A lone cysteine near the end of the chain marks one edge of this binding site, a surface of nonpolar strand residues bordered by lysines and polar loops. The target is an Acinetobacter BapA/Bap/LapF family prefix-like domain-containing protein, possibly just one domain of it.

Target sequence: MKEIQLINKKTKEKIQMNADTVRIDQSSIVKIKISKSDIVQMSQDGTNLILVLRSGERLVVENFYANNHEDLTSSLVIEEQSGTLCG

Starting minibinder, 92 residues: DLEDFRAYIISIVDDLLKQAKERGISPKKAIEDIELILQVFLEELEEKIEESEEGEEEKEEKRERIRILRIYIYYIFKEYERYIYEEEKYKN

In silico complex, binder last:
């Protein structure tokens, strides 16, 4: 279970959650607070984005690939631990 | 600190431009995403300041740091403005 922020690109509304599965209905920025080194595999399953972590956990973003149009795409942001970015 | 903030922005810019290149998405769309991420980040910092139990002097110091960050973001996006302007030329 990881901290995830969804930012709707159209409405700019944000939703904060701790989950291992999220579903998006509209083009969104998906910001996940994990270390990039913890990601073992990143794959597409239909319209879904699947992240497999070093711990064996799976993160699923449902409908991440649902729209192929440039204006409707979703984006993934991996936000590493703040200690890495702060002095 | 501003150097840490600059590194954070550059990291986000690199990630989103790389994704755009891999998926065939224009850099202009990637820059719009970056702007939204940074707007949300600054809004969250502002919310934390107003919810803080700190004294008003301490809050003002943090508000000033956010104002400086907004100016810094403005200059970063002015550097990218040249890149966006080149994209518009090709559309004409």
């Amino acid at each position: 279970m990881k901290e995830i922020q969804l930012i709707n690109k159209k409405t700019k509304e944000k939703i904060q959650m701790n989950a291992d599965t999220v579903r998006i209905d509209q083009s969104s920025i998906v910001k996940i607070k994990i270390s990039k080194s913890d990601i073992v595999q990143m794959s597409q399953d239909g319209t879904n984005l699947i992240l497999v972590l070093r711990s064996g956990e799976r993160l699923v973003v449902e409908n991440f690939y649902a729209n192929n149009h440039e204006d409707l795409t979703s984006s993934l942001v991996i936000e590493e631990q703040s200690g890495t970015l702060c002095g | 600190d501003l150097e840490d903030f600059r590194a954070y922005i550059i990291s986000i810019v690199d990630d989103l431009l790389k994704q755009a290149k891999e998926r065939g998405i224009s850099p202009k769309k990637a820059i719009e995403d970056i702007e939204l991420i940074l707007q949300v980040f600054l809004e969250e910092l502002e919310e934390k300041i107003e919810e803080s139990e700190e004294g008003e002097e301490e809050k003002e110091e943090k508000r000033e740091r956010i104002r400086i960050l907004r100016i810094y973001i403005y200059y970063i996006f002015k550097e990218y403005e040249r890149y966006i302007y080149e994209e518009e030329k090709y559309k004409n």

All structures and outcomes here come from computer prediction, and real binding may differ. The binder meets the target mainly through its first two helices and the loop between them. Each new design applies edits to the best binder so far and is compared with it.

What happens with Gln19Glu in the first helix and Glu44Arg in the second? The pair is predicted to weaken binding sharply, leaving no reliable pose. Originally, Gln19 hydrogen-bonds to the backbone of target Leu76, and Glu44 to target Gln5. Glutamate lacks glutamine's hydrogen-bond donor, while arginine brings positive charge near target lysines, so either could be responsible.

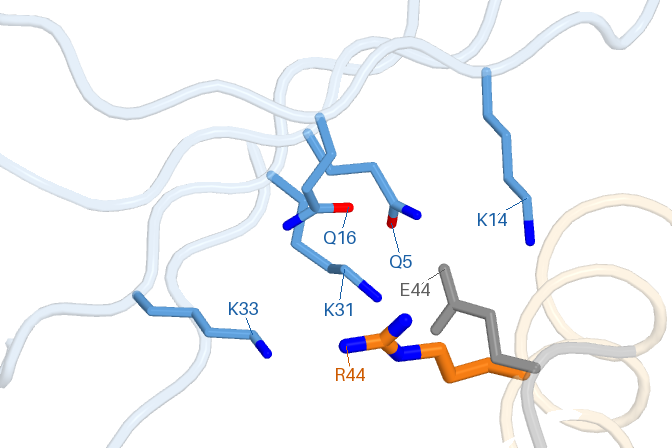
Glu44Arg laid onto the earlier pose near target Gln5, Lys14 and Lys31, with the old side chain gray, the new one orange and target residues blue. Here and below, any dashes link polar atoms that lie close in one sampled model; only those that persist from model to model count as bonds in the text.

How does Gln19Met fare with Leu36Phe in the second helix? This design scores far below the start, and its placement is uncertain. Leu36 had rested against target Ile7, Lys12 and Ile29. A rigid ring may crowd that space, and methionine cannot replace the Gln19 hydrogen bond.

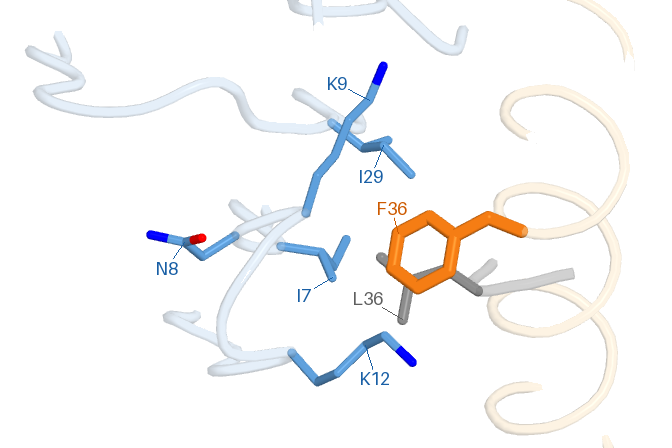
Leu36Phe near target Ile7, Lys12 and Ile29.

What about Leu36Gln with Glu44Met? Predicted binding weakens greatly, with no dependable pose. One edit puts a polar amide against the target's isoleucines, and the other removes the polar partner of target Gln5. Their effects cannot be separated here.

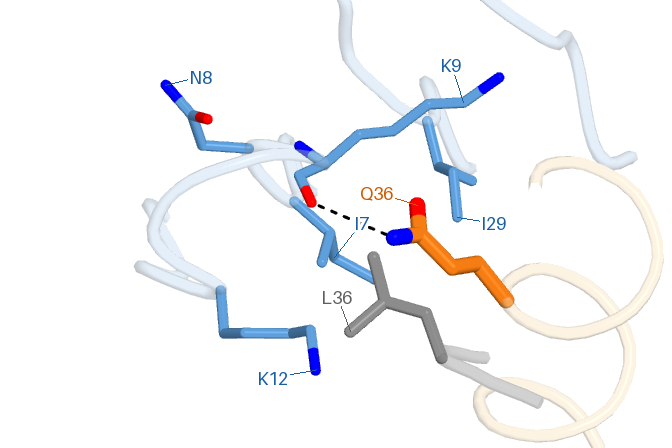
Leu36Gln near target Ile7, Lys12 and Ile29.

What does Glu44Leu do alone? It scores far below the start, and the binder has no convincing placement. Leucine can neither hydrogen-bond to target Gln5 nor complement the nearby lysines, suggesting that this position needs polarity.

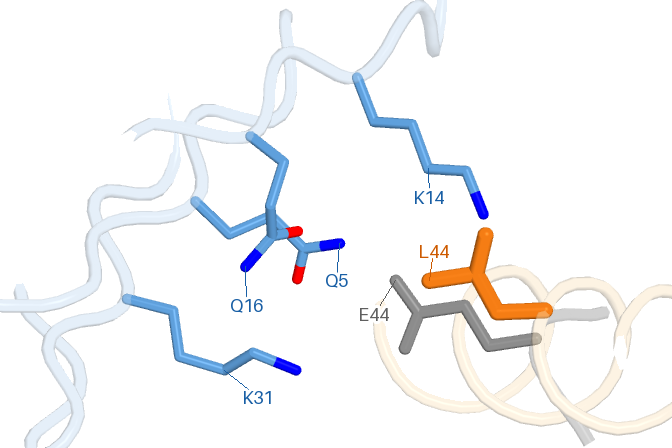
Glu44Leu laid onto the earlier pose near target Gln5, Lys14 and Lys31.

And Glu44Asn? It is predicted to weaken binding, though less severely than leucine. Asparagine hydrogen-bonds to target Lys14 instead of Gln5, and binder Tyr8 loses its bond to target Glu79. Polarity seems to preserve a pose, but glutamate's reach or charge apparently adds more.

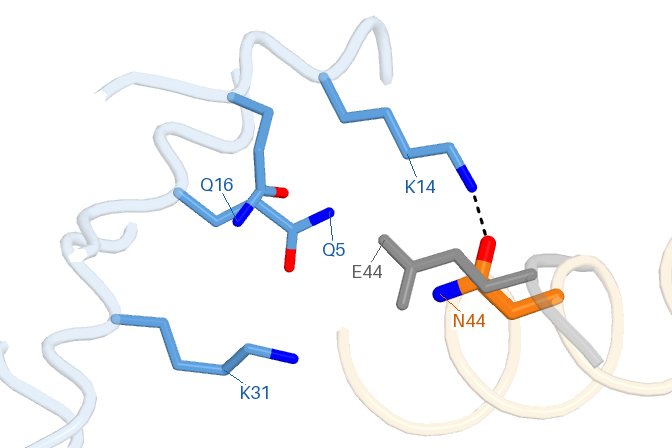
Glu44Asn near target Gln5, Lys14 and Lys31.

What follows from Asp15Ala in the first helix? The design scores level with the start, which remains the best. The salt bridge to target Lys36 disappears, while binder Gln19 settles against target Leu76. Water competes for surface charges, which may make this bridge dispensable.

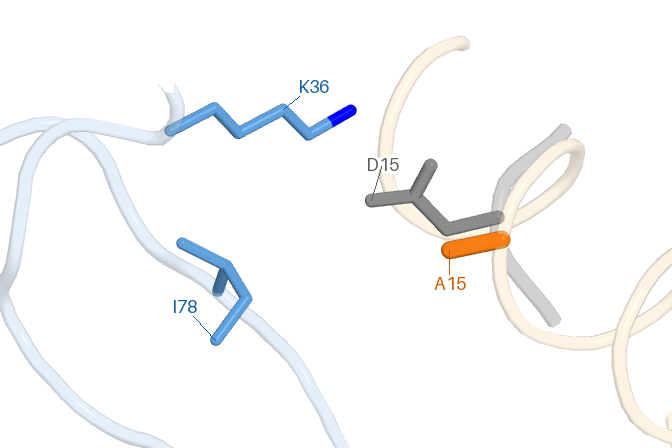
Asp15Ala near target Lys36 and Ile78.

How does Gln19His do alone? It is predicted to weaken binding drastically, and no trustworthy pose emerges. Histidine can hydrogen-bond, but its shorter, stiffer side chain may miss the backbone of target Leu76. Glutamine's geometry seems to matter along with its polarity.

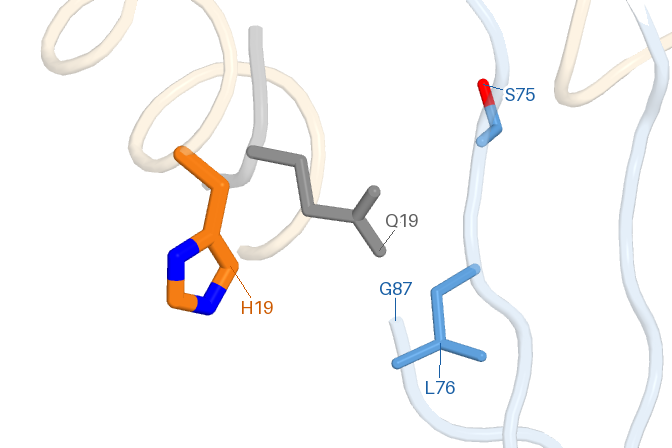
Gln19His near target Ser75 and Leu76.

What comes of Asp4Arg, early in the first helix? Predicted binding is essentially unchanged. Aspartate only grazed target Leu85, and arginine only grazes target Thr84, which may explain why reversing the charge matters so little.

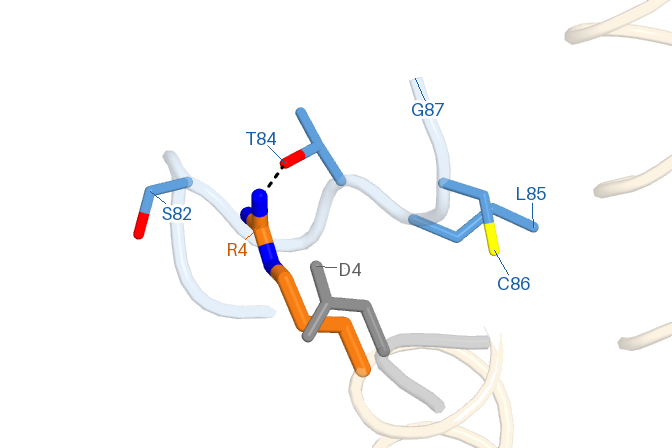
Asp4Arg near target Thr84 and Leu85.

How do Asp33Glu and Glu47Asp, both in the second helix, fare together? They score below the start. Asp33 had a salt bridge to target Lys9 and a hydrogen bond to target Ser75. The longer glutamate keeps the bridge but engages target Leu72 and Thr73 instead of Ser75, while Asp47 lacks the old bridge to target Lys14. The pose shifts, and despite new contacts elsewhere, binder Tyr8 leaves target Glu79 and binder Ser26 loses its bond to target Glu70.

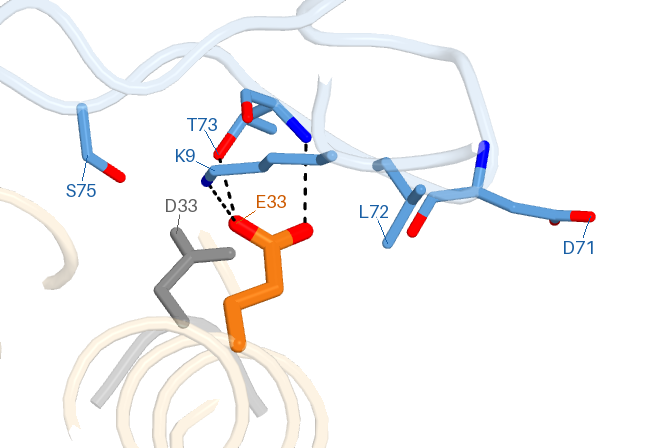
Asp33Glu near target Lys9, Thr73 and Ser75, with the old binder laid onto the new pose.

What does Glu47Asp do by itself? It scores about the same as the start and is not kept. The shorter acid again loses target Lys14, apparently at little cost. This points to Asp33Glu as the likely cause of the previous decline.

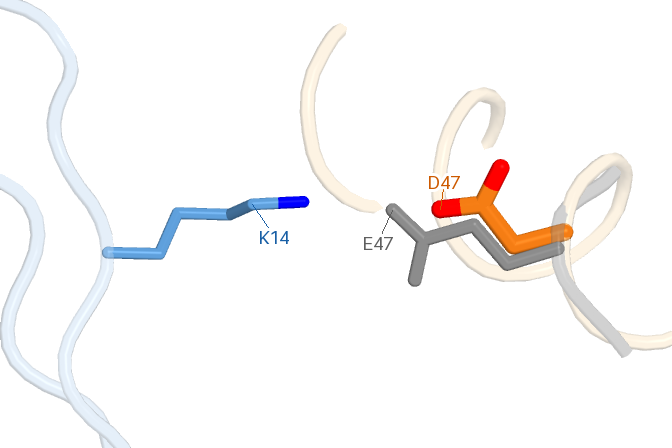
Glu47Asp near target Lys14.

What about Asp33Ser with Val40Lys, also in the second helix? Together they are predicted to weaken binding greatly, leaving the pose unresolved. Serine cannot form a salt bridge with target Lys9. Val40 had nestled against target Ile7 and Lys14, where another positive charge could be unwelcome. Either edit may account for the loss.

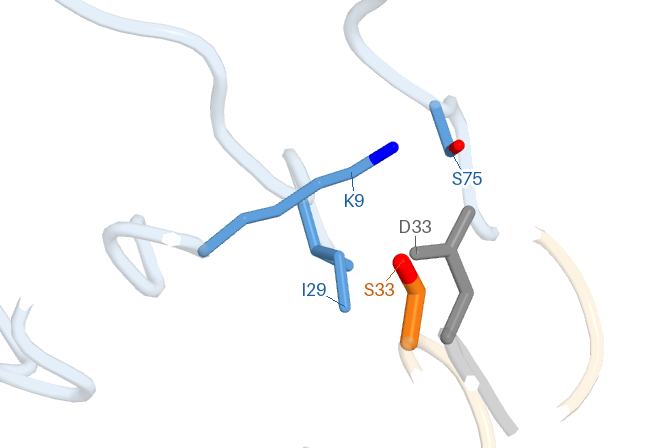
Asp33Ser laid onto the earlier pose near target Lys9, Ile29 and Ser75.

How does Tyr8Leu in the first helix compare? It scores on a par with the start and is set aside. Tyrosine hydrogen-bonded to target Glu79 and lay against it and Leu85, whereas leucine makes no lasting contact. A new salt bridge from binder Glu44 to target Lys31 may help compensate.

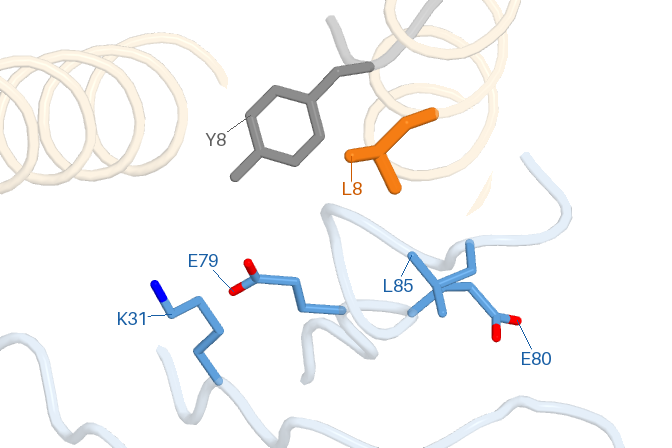
Tyr8Leu near target Glu79 and Leu85.

What happens with Asp4Ala and, in the second helix, Gln39Lys? Predicted binding hardly moves, so the start still stands. Position 4 only brushes target Leu85 before and after, and neither side chain at 39 steadily engages the target.

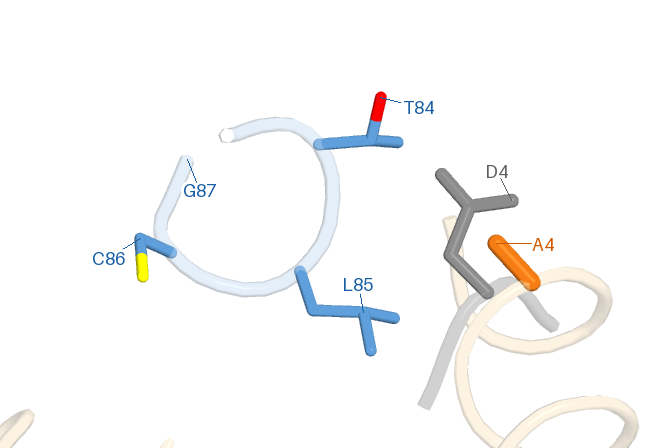
Asp4Ala near target Thr84 and Leu85.

How do Phe5Arg in the first helix and Ile37Val in the second fare? They are predicted to strengthen binding, and both are carried forward. Phe5 had no steady contact, but arginine lies against target Thr84 and hydrogen-bonds to its backbone. Valine keeps isoleucine's contact with target Ile29 and adds Val77, perhaps because a smaller side chain lets the helix settle closer.

Elsewhere, binder Glu44 gains a bridge to target Lys31, while binder Tyr8, Lys29 and Asp33 lose polar links to target Glu79, Asp71 and Ser75, respectively. Neither edit can be credited alone.

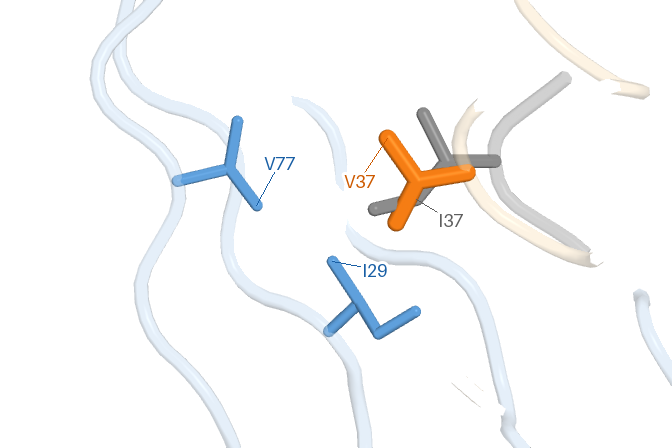
Ile37Val near target Ile29 and Val77.

What does Asp1Ser do at the binder's N-terminus? It scores above the best design so far and is kept. Both residues make only glancing contact with target Thr84, so the contacts do not explain the gain.

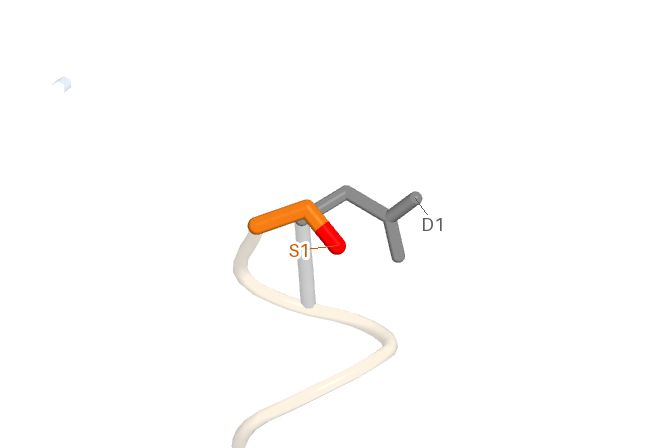
Asp1Ser, with no target residue close enough to draw.

What follows from Arg5Asn? Predicted binding stays about the same, and arginine is retained. In the best design so far, Arg5 rests on target Leu85, whereas asparagine merely skims that residue and Thr84. Arginine's length and charge therefore seem unnecessary.

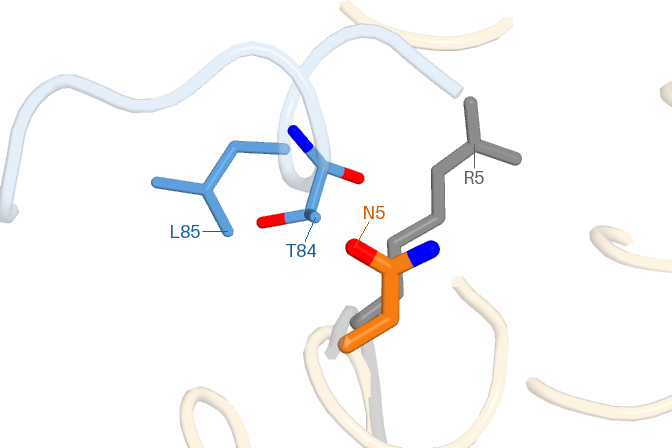
Arg5Asn near target Thr84 and Leu85.

And Ile12Val, in the middle of the first helix? It is predicted to strengthen binding and joins the best design so far. Isoleucine pressed against target Val77, which valine scarcely reaches. Binder Tyr8 now meets Val77, while binder Phe41 and Leu45 gain contacts with target Leu85 and Cys86, respectively. Removing one methyl group may give these neighbours room to fit.

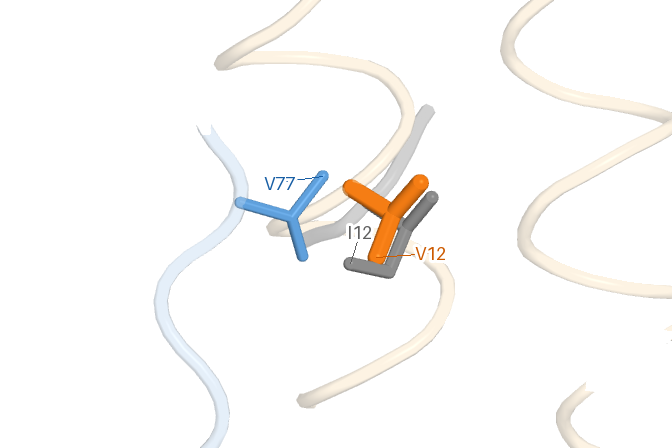
Ile12Val near target Val77.

How does Arg23Lys, late in the first helix, fare with Glu60Arg in the third? The pair scores level with the best design so far and is not adopted. Lysine preserves arginine's contact with target Thr73 and its hydrogen bond to the backbone of target Ser74, but loses target Tyr65. The backbone of binder Ser26 also lets go of target Glu70. Position 60 has no steady target contact either way.

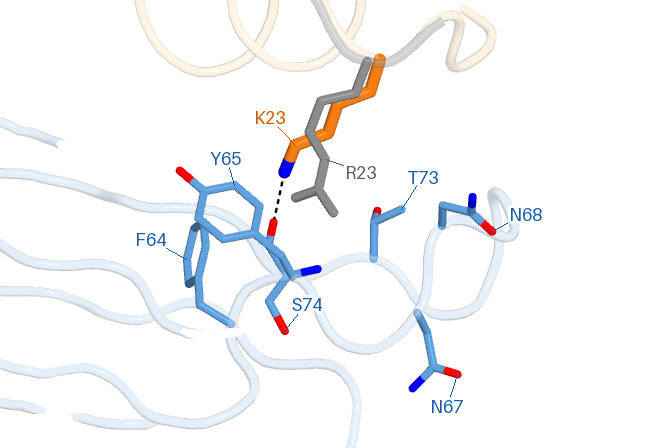
Arg23Lys near target Tyr65, Thr73 and Ser74.

What if Arg23Lys comes with Asp4Ala? Predicted binding again shows no real change, and neither edit is kept. The same contacts are held and lost around position 23, and alanine gives up a hydrogen bond that Asp4 now makes to target Thr84. Those lost contacts appear to contribute little.

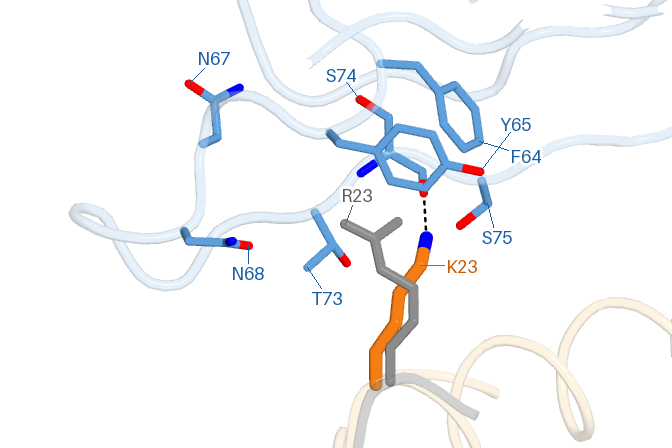
Arg23Lys near target Tyr65, Thr73, Ser74 and Ser75.

The best design overall carries Asp1Ser, Phe5Arg, Ile12Val and Ile37Val. It scores far above the start, and its interface is predicted with confidence.

Final sequence: SLEDRRAYIISVVDDLLKQAKERGISPKKAIEDIELVLQVFLEELEEKIEESEEGEEEKEEKRERIRILRIYIYYIFKEYERYIYEEEKYKN

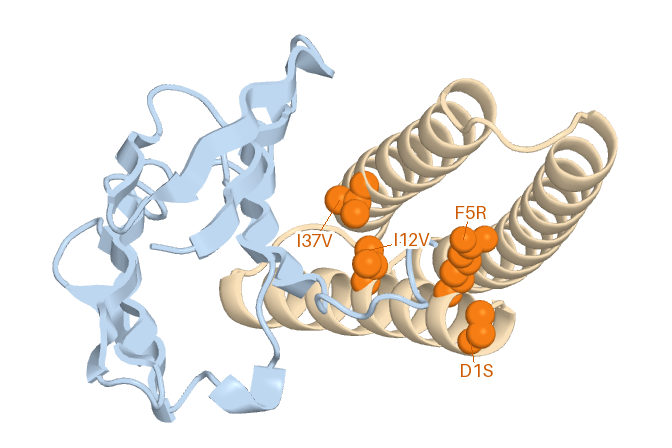
The final complex, with the target pale blue, the binder pale orange and side chains that differ from the start as orange spheres.

The predictions favor a nonpolar centre held between well-placed polar groups. The clearest preferences are binder Gln19, reaching the backbone of target Leu76, and binder Glu44, facing target Gln5 and Lys31. Binder Asp33 also appears well matched to target Lys9. At the centre, binder Leu36 and Val40 cover target Ile7, although they were changed only alongside other edits. Compact valines at binder positions 12 and 37 suit the region around target Val77, and binder Phe41 and Leu45 extend the packing to target Leu85 and Cys86.

At the edges, the predictions favor serine over aspartate at binder position 1, accept arginine or asparagine at 5, and tolerate the edits tried at 4, 8, 15, 23, 39, 47 and 60. They argue against replacing Gln19, making position 44 nonpolar or shorter, and lengthening Asp33. Less certainly, they discourage a bulky ring or polar group at 36 and a positive charge at 40 or 44.